The target is aminoglycoside 6-adenylyltransferase from Butyrivibrio fibrisolvens.

Target sequence: MNCLEETQTIFADTPTKEIFDNTCNEFWWVMKTFAEYTLRKELPSAMFYLNVAIRDLLNKMLRWHIYLESGKPVDMGVLDSKFEELLEDELFALYKKTYPSADYDQIWSAFNAVATLWNKAGNMVADSCGFPYPEKTEIEMMEFIARLKEN

Starting minibinder sequence: MKRRFSFLDREMQLEILDLLLSDDDDDDPFIEEVLPEYFDDSDVEILKIFEKNGTVKNPVVKEFLAEH

A model of the two together, with the target as the first chain:
């Protein structure tokens, strides 16, 4: 065994329960922040949260799903470029809807697509790992965000 | 109060969220400082949603939420 083999072992291709729960909480936190920036019409900030913070979490959940479906490490390509080939058609169709133009109506449509895709992929990951999906947290956060929109 | 969690840079926000949600007590003194300084009522409401649903493990965070 040499040092190169140790430094090449880079994965947590599946989550522990703690990592899964924390990732879900982080997702809803950044979704709330994204919603706030969108409501305030702070476009660059909103798009940063969607394209960077939310995208990172969404892609991580999808990579977990892909790994769990295959049962082994999967080459994701550069910056997850293989998602279209590796994801089920239904999931990739939703994934495409998560990329809006800089139009606030389309940004809200993307918010809903992200939430829908998260729910689907998150349930699949939770089921495969034997974890409960945090459905109540999801519902309460969506209600919290809905209350923000009414103000 | 002019200090807000949302005004911290993105990397620091993510690190703080990881610490708050972990079950590691090594960072308890830092958490005790950050919660009252940077978390407003809206932020606390979100943490309460997480705690109510069983995903807040850190006793310092739980104690803070019980007081607010």
């Amino acid at each position: 065994m040499n040092c190169l083999e140790e430094t090449q072992t880079i994965f947590a291709d599946t989550p522990t329960k703690e990592i899964f729960d924390n990732t879900c909480n982080e997702f809803w936190w950044v979704m709330k922040t994204f919603a706030e920036y969108t409501l305030r019409k702070e476009l660059p900030s909103a798009m940063f949260y969607l394209n960077v913070a939310i995208r990172d979490l969404l892609n991580k959940m999808l990579r977990w799903h892909i790994y769990l479906e295959s049962g082994k490490p999967v080459d994701m390509g550069v910056l997850d470029s293989k998602f279209e080939e590796l994801l089920e058609d239904e999931l990739f169709a939703l994934y495409k809807k998560t990329y809006p133009s800089a139009d606030y109506d389309q940004i809200w449509s993307a918010f809903n697509a992200v939430a829908t895709l998260w729910n689907k992929a998150g349930n699949m990951v939770a089921d495969s790992c034997g974890f409960p999906y945090p459905e109540k947290t999801e519902i309460e956060m969506m209600e919290f965000i809905a209350r923000l929109k009414e103000n | 109060m002019k200090r807000r969690f949302s005004f911290l840079d993105r990397e620091m926000q993510l690190e703080i969220l990881d610490l708050l949600l972990s079950d590691d007590d090594d960072d308890d003194p830092f958490i005790e400082e950050v919660l009252p300084e940077y978390f407003d009522d809206s932020d606390v409401e979100i943490l309460k949603i997480f705690e109510k649903n069983g995903t807040v493990k850190n006793p310092v965070v739980k104690e803070f939420l019980a007081e607010h």

Every structure and outcome here is a model's prediction, and none has been tested by experiment.

In the starting binder, Arg10 rests against the target's Phe48 and Val52, and Leu47 against its Trp29. Is predicted binding diminished in the p.Arg10Met + p.Leu47Arg variant? Yes, severely. The variant cannot be placed reliably on the target, and the starting design stays. A charge at a nonpolar contact with Trp29 may be costly, but the two substitutions cannot be judged separately.

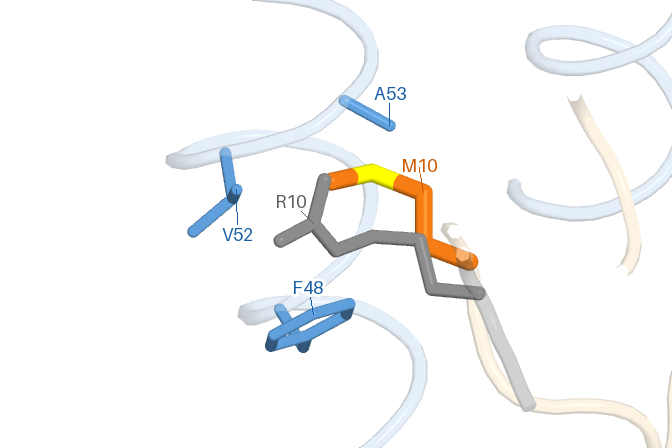
The binder's p.Arg10Met is shown near target Phe48, Val52 and Ala53, with the old side chain gray, the new one orange and target residues blue. Only one of the repeated predictions is pictured each time, with dashes for its possible hydrogen bonds; the text counts only contacts that most of the models share.

Binder Leu21 lies against the target's Asn22 and Asn25. What's the verdict on p.Leu21Gln? Favourable: predicted binding improves, and this becomes the best design so far. Gln21 stays against Asn22 and adds a hydrogen bond to it, while binder Ser42 gains one to target Lys32. An amide probably suits this polar patch better than a hydrocarbon does.

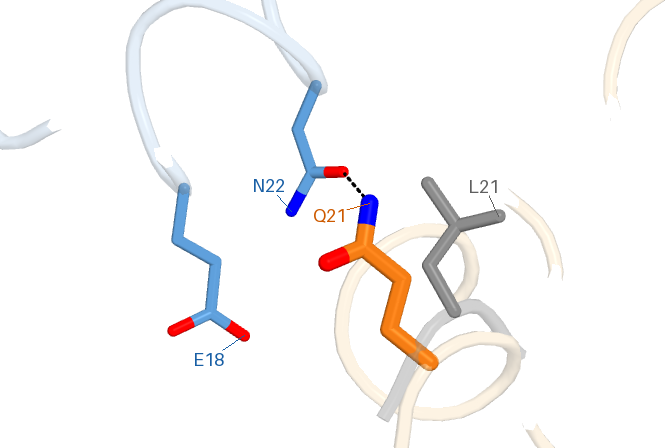
The p.Leu21Gln site is shown with target Glu18 and Asn22, the old binder laid onto the new pose.

Binder Asn53 touches the target's Lys136 and hydrogen-bonds to its Glu140. Is p.Asn53Lys predicted to strengthen or weaken binding? To weaken it greatly, so the step is discarded. No dependable binding pose emerges. Lysine might have paired with Glu140, but it is longer than asparagine and may bring its charge too close to Lys136.

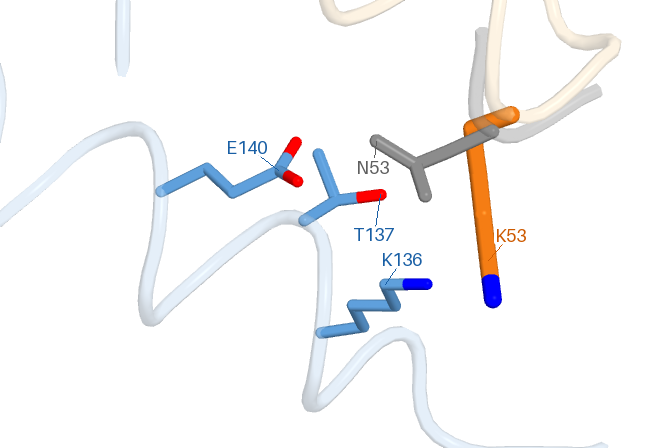
The p.Asn53Lys site is shown with target Lys136, Thr137 and Glu140.

Binder Leu14 sits against target Glu26, and binder Leu47 against target Trp29. Should I expect p.Leu14Thr + p.Leu47Asn to leave binding intact, or change it? Expect a change, much for the worse; both leucines stay. The model finds no convincing pose. Smaller, more polar side chains plausibly give up nonpolar packing, though either substitution could be responsible.

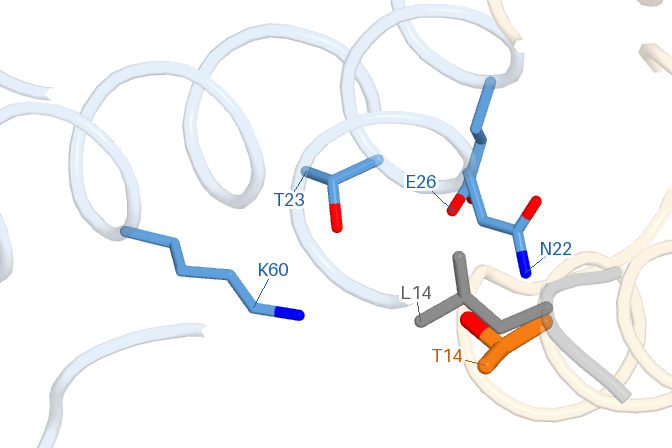
The p.Leu14Thr variant is laid onto the earlier pose, beside target Asn22, Thr23, Glu26 and Lys60.

Binder Asp43 touches the target's Trp29 and forms a salt bridge with its Lys32. Is predicted binding increased, decreased or unchanged by p.Asp43Ala? Decreased, so aspartate is retained. Ala43 still touches Trp29 but has no charge to offer Lys32, which is the likely cost. A second salt bridge, from binder Arg4 to target Glu36, also disappears.

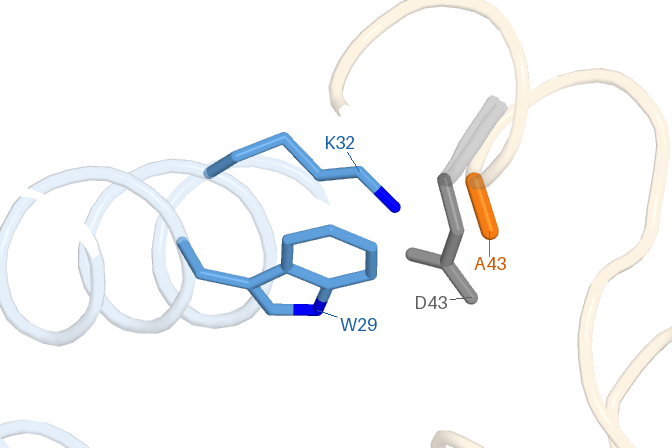
The p.Asp43Ala site is shown with target Trp29 and Lys32.

Binder Ile49 nestles against the target's Thr137, Glu140 and Met141. Is modelled binding diminished in the p.Ile49His variant? Yes, drastically, and the step is dropped. The binder's position on the target becomes uncertain. A flat, polar imidazole is probably a poor replacement for a branched hydrocarbon next to methionine.

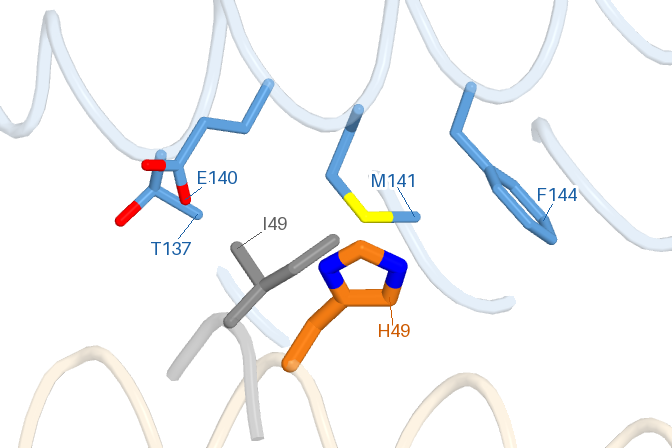
The p.Ile49His site is shown with target Thr137, Glu140, Met141 and Phe144.

Binder Phe5 contacts target Trp29, while binder Ile46 fits among the target's Trp29, Lys32, Met141 and Phe144. What's the verdict on p.Phe5Leu + p.Ile46Met? Favourable, with stronger predicted binding; both are carried forward. Leu5 keeps the Trp29 contact, Met46 touches Trp29, Lys32 and Met141, and binder Gln13 now lies against Trp29 too. Flexible methionine may settle more easily into this site, but neither substitution can be credited alone.

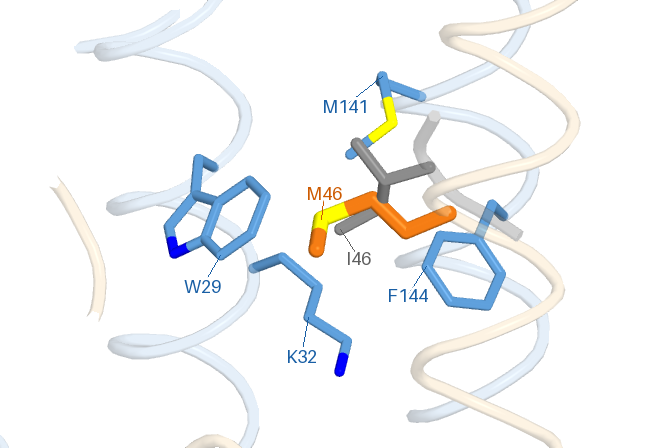
The p.Ile46Met site is shown with target Trp29, Lys32, Met141 and Phe144.

Binder Leu14 still leans on the target's Glu26. Is p.Leu14Val predicted to strengthen or weaken binding? To weaken it sharply, so leucine remains. Val14 only grazes Glu26. Valine is shorter and less favourable in a helix, so reach and backbone preference may both matter here.

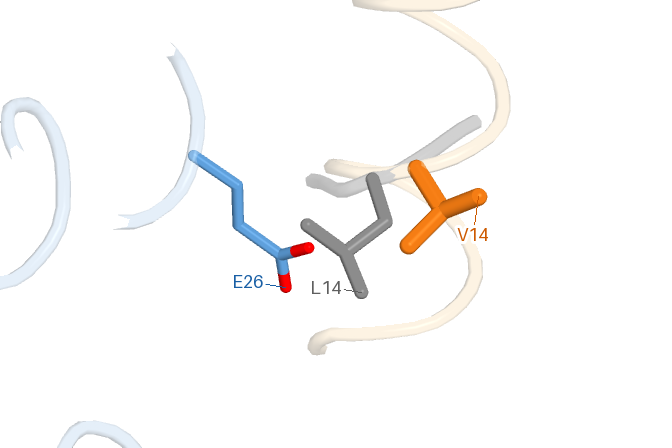
The p.Leu14Val site is shown with target Glu26, the old binder laid onto the new pose.

In the best design so far, Ser42 hydrogen-bonds to the target's Glu36. Should I expect p.Ser42Asp to leave binding intact, or change it? Expect it to stay roughly intact; the step is not adopted. Asp42 lies against target Phe144 and Leu148 instead. The serine's hydrogen bond seems dispensable, or else the new contacts make up for it.

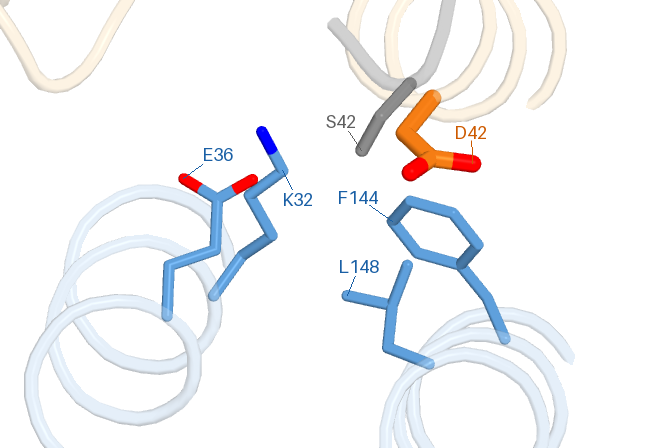
The p.Ser42Asp site is shown with target Lys32, Glu36, Phe144 and Leu148.

Binder Leu17, in the first helix, meets the target's Asn25, Glu26 and Trp29. Is computed binding increased, decreased or unchanged by p.Leu17Phe? Decreased, and the substitution is set aside. Phe17 touches the same residues, but binder Gln21 loses its hydrogen bond to target Asn22. The larger ring may nudge the helix out of position.

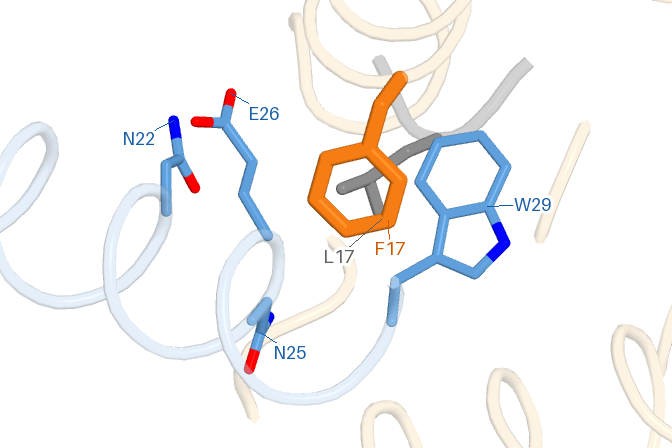
The p.Leu17Phe site is shown with target Asn22, Asn25, Glu26 and Trp29.

With binder Leu17 back against target Asn25, Glu26 and Trp29, is predicted binding diminished in the p.Leu17Met variant? Yes, diminished, so leucine stays. Met17 keeps the same partners, and the contacts do not explain the loss. Leucine's particular shape may matter more than nonpolar character alone.

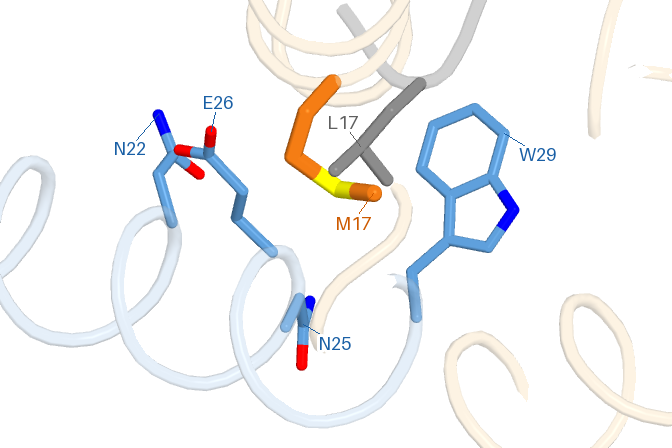
The p.Leu17Met site is shown with target Asn22, Asn25, Glu26 and Trp29.

Binder Gln13 lies against target Trp29 and hydrogen-bonds to both it and Thr33; binder Met46 touches target Trp29, Lys32 and Met141. What's the verdict on p.Gln13Leu + p.Met46Phe? Unfavourable, with far weaker predicted binding, and neither is kept. Leu13 still touches Trp29 but cannot make the hydrogen bonds. Phe46 adds target Trp28 and Phe144 to its contacts, yet binder Glu45 loses its salt bridge to target Arg147. Lost polar bonds, crowding by the ring, or both could be responsible.

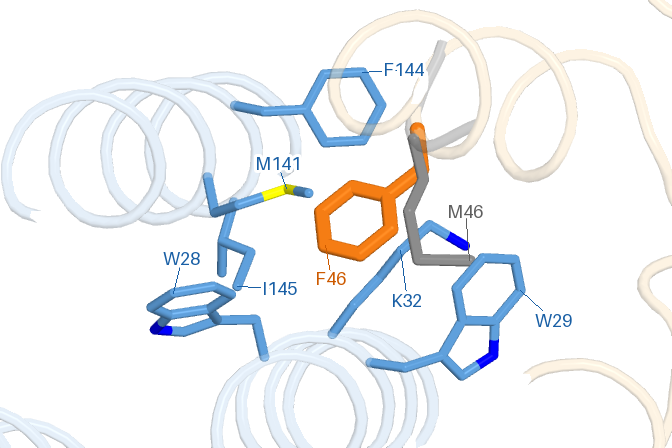
The p.Met46Phe site is shown with target Trp28, Trp29, Lys32, Met141, Phe144 and Ile145.

Binder Glu45, in the third helix, rests on the target's Phe144 and pairs with its Arg147. Is p.Glu45Pro predicted to strengthen or weaken binding? To weaken it greatly; glutamate is retained. Pro45 touches Phe144, but the salt bridge is gone. Proline also lacks a backbone amide hydrogen and may distort the helix, compounding the loss.

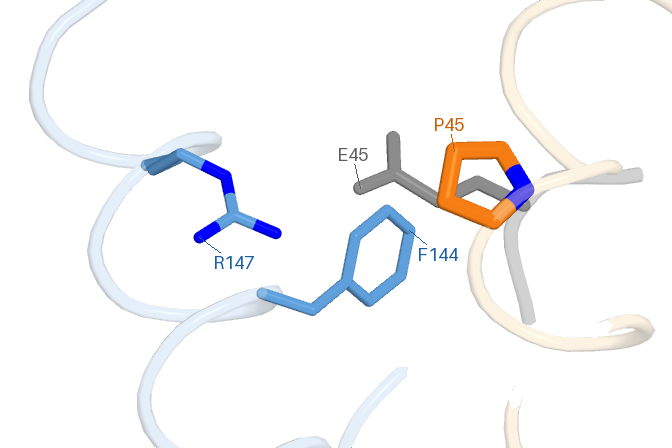
The p.Glu45Pro site is shown with target Phe144 and Arg147.

Binder Leu14 touches target Glu26, and binder Gln21 hydrogen-bonds to target Asn22. Should I expect p.Leu14Asn + p.Gln21Leu to leave binding intact, or change it? Expect a change for the worse, so the best design so far stands. Asn14 touches Glu26 and hydrogen-bonds to it, while Leu21 lies against target Asn25 and gives up the bond to Asn22. Undoing the earlier gain at position 21 could account for the decline, leaving the effect of Asn14 unresolved.

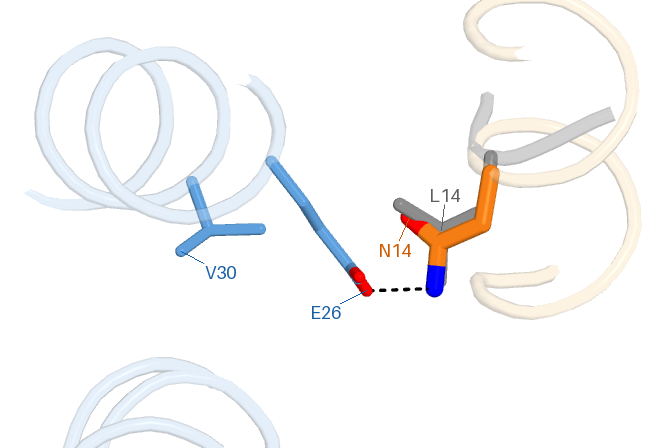
The p.Leu14Asn site is shown with target Glu26 and Val30.

In the binder's opening loop, Arg4 sits near the like-charged target Arg40, and Leu5 touches target Trp29. Is predicted binding increased, decreased or unchanged by p.Arg4Asp + p.Leu5Tyr? Decreased, and the pair is dropped. Asp4 finds no lasting partner, and Tyr5 leaves Trp29 and just brushes target Tyr37. Any relief from charge repulsion may be outweighed by the lost packing, though the two effects are not separated.

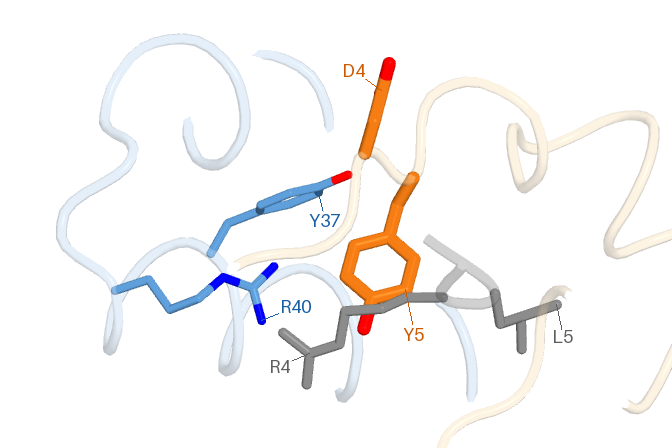
The p.Arg4Asp + p.Leu5Tyr sites are shown with target Tyr37 and Arg40, the old binder laid onto the new pose.

Binder Arg10 now touches the target's Ala53 and forms a salt bridge with its Asp56. Is predicted binding diminished in the p.Arg10Tyr variant? No; it is enhanced, and this becomes the best design so far. Tyr10 gives up the salt bridge and lies against target Phe48, Tyr49 and Ala53. An aromatic ring probably suits this largely nonpolar patch better than a charged chain does.

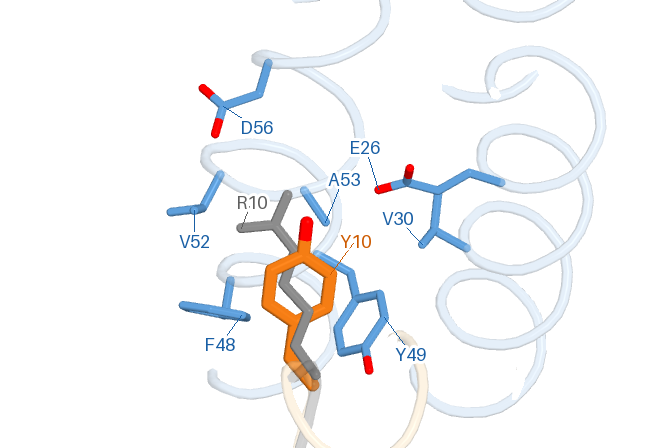
The p.Arg10Tyr site is shown with target residues including Phe48, Tyr49, Ala53 and Asp56.

Binder Lys52 forms a salt bridge with the target's Glu140. What's the verdict on p.Lys52Arg? Neutral: predicted binding is about the same, and lysine stays. Arg52 makes the same bridge, suggesting that either positive side chain can serve.

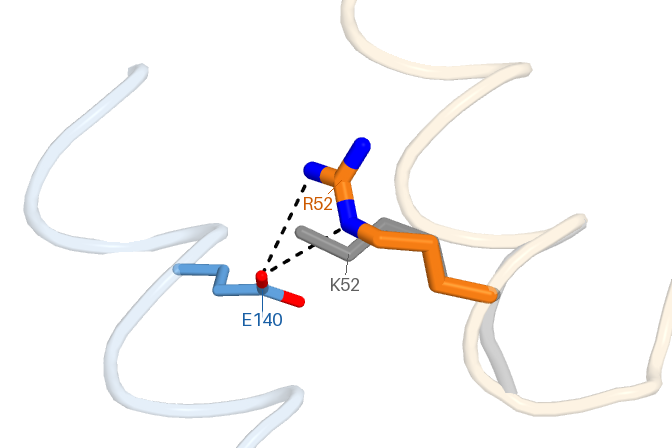
The p.Lys52Arg site is shown with target Glu140.

Binder Leu17 now rests on the target's Glu26 and Trp29. Is p.Leu17Ile predicted to strengthen or weaken binding? To weaken it greatly, so the step is discarded. Ile17 keeps both partners, but binder Gln13 no longer lies against Trp29, and binder Ser6 loses a hydrogen bond to target Arg40. Branching next to the backbone may shift the helix, again suggesting a site sensitive to shape.

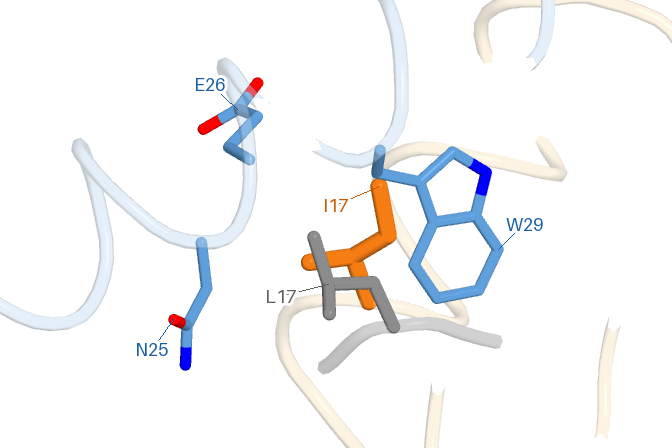
The p.Leu17Ile site is shown with target Asn25, Glu26 and Trp29.

Binder Leu17 contacts target Glu26 and Trp29, and binder Gln21 hydrogen-bonds to target Asn22. Should I expect p.Leu17Lys + p.Gln21Ile to leave binding intact, or change it? Expect a change, much for the worse; neither is adopted. Lys17 touches Trp29 and hydrogen-bonds to target Thr33 and Tyr49, while binder Gln13 loses its bonds to Trp29 and Thr33. Ile21 touches Asn22, Glu26 and Trp29 without the hydrogen bond. Lysine may displace Gln13, but either substitution could contribute.

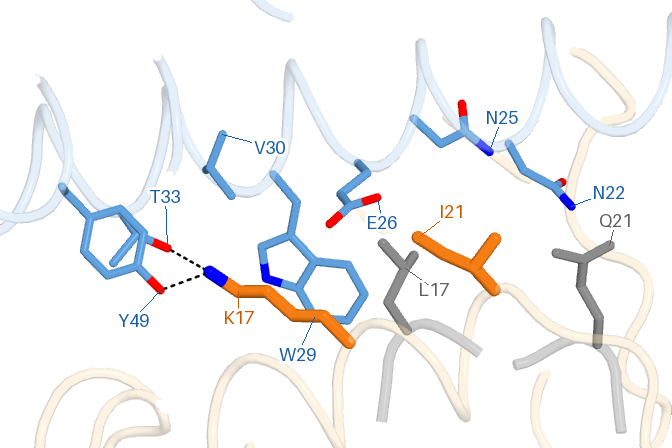
The p.Leu17Lys + p.Gln21Ile sites are shown with target residues including Asn22, Glu26, Trp29, Thr33 and Tyr49.

The best design overall carries p.Phe5Leu + p.Arg10Tyr + p.Leu21Gln + p.Ile46Met. It is predicted to bind far better than the starting design, with a confidently modelled interface.

Final sequence: MKRRLSFLDYEMQLEILDLLQSDDDDDDPFIEEVLPEYFDDSDVEMLKIFEKNGTVKNPVVKEFLAEH

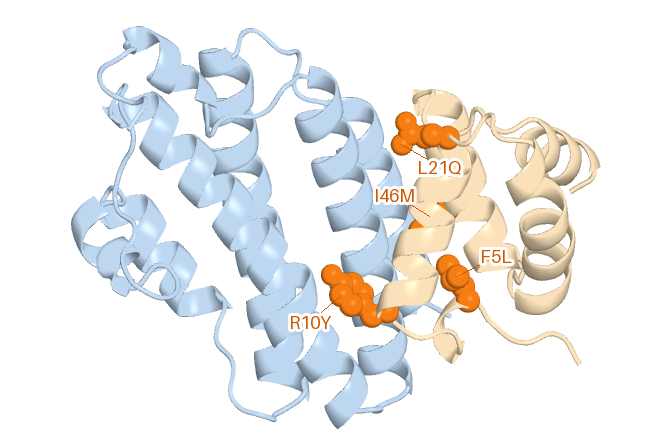
The whole final complex is shown with the target pale blue, the binder pale orange and the side chains that differ from the start as orange spheres.

The predictions favor a binder that surrounds the target's Trp29 with nonpolar side chains, here Leu5, Leu17, Phe39, Met46 and Phe50. Leucine is preferred at binder position 17, and over valine at 14. Binder Met46 and Ile49 cover target Met141 and Phe144, and an aromatic Tyr10 suits target Phe48, Tyr49 and Ala53.

Around this core, the predictions favor matched polar partners. Binder Gln21 bonds to target Asn22, Gln13 to target Trp29, Thr33 and Tyr49, and Asn53 to target Asn25 and Thr137. Acidic residues at binder positions 43 and 45 meet target Lys32 and Arg147, and lysine or arginine at 52 meets target Glu140. Position 42 accepts serine or aspartate.

The predictions argue against reshaping binder Leu17, removing the charge at 43, and placing proline at 45, histidine at 49 or lysine at 53. Polar replacements for Leu47 are suspect too, although they appear only alongside other substitutions.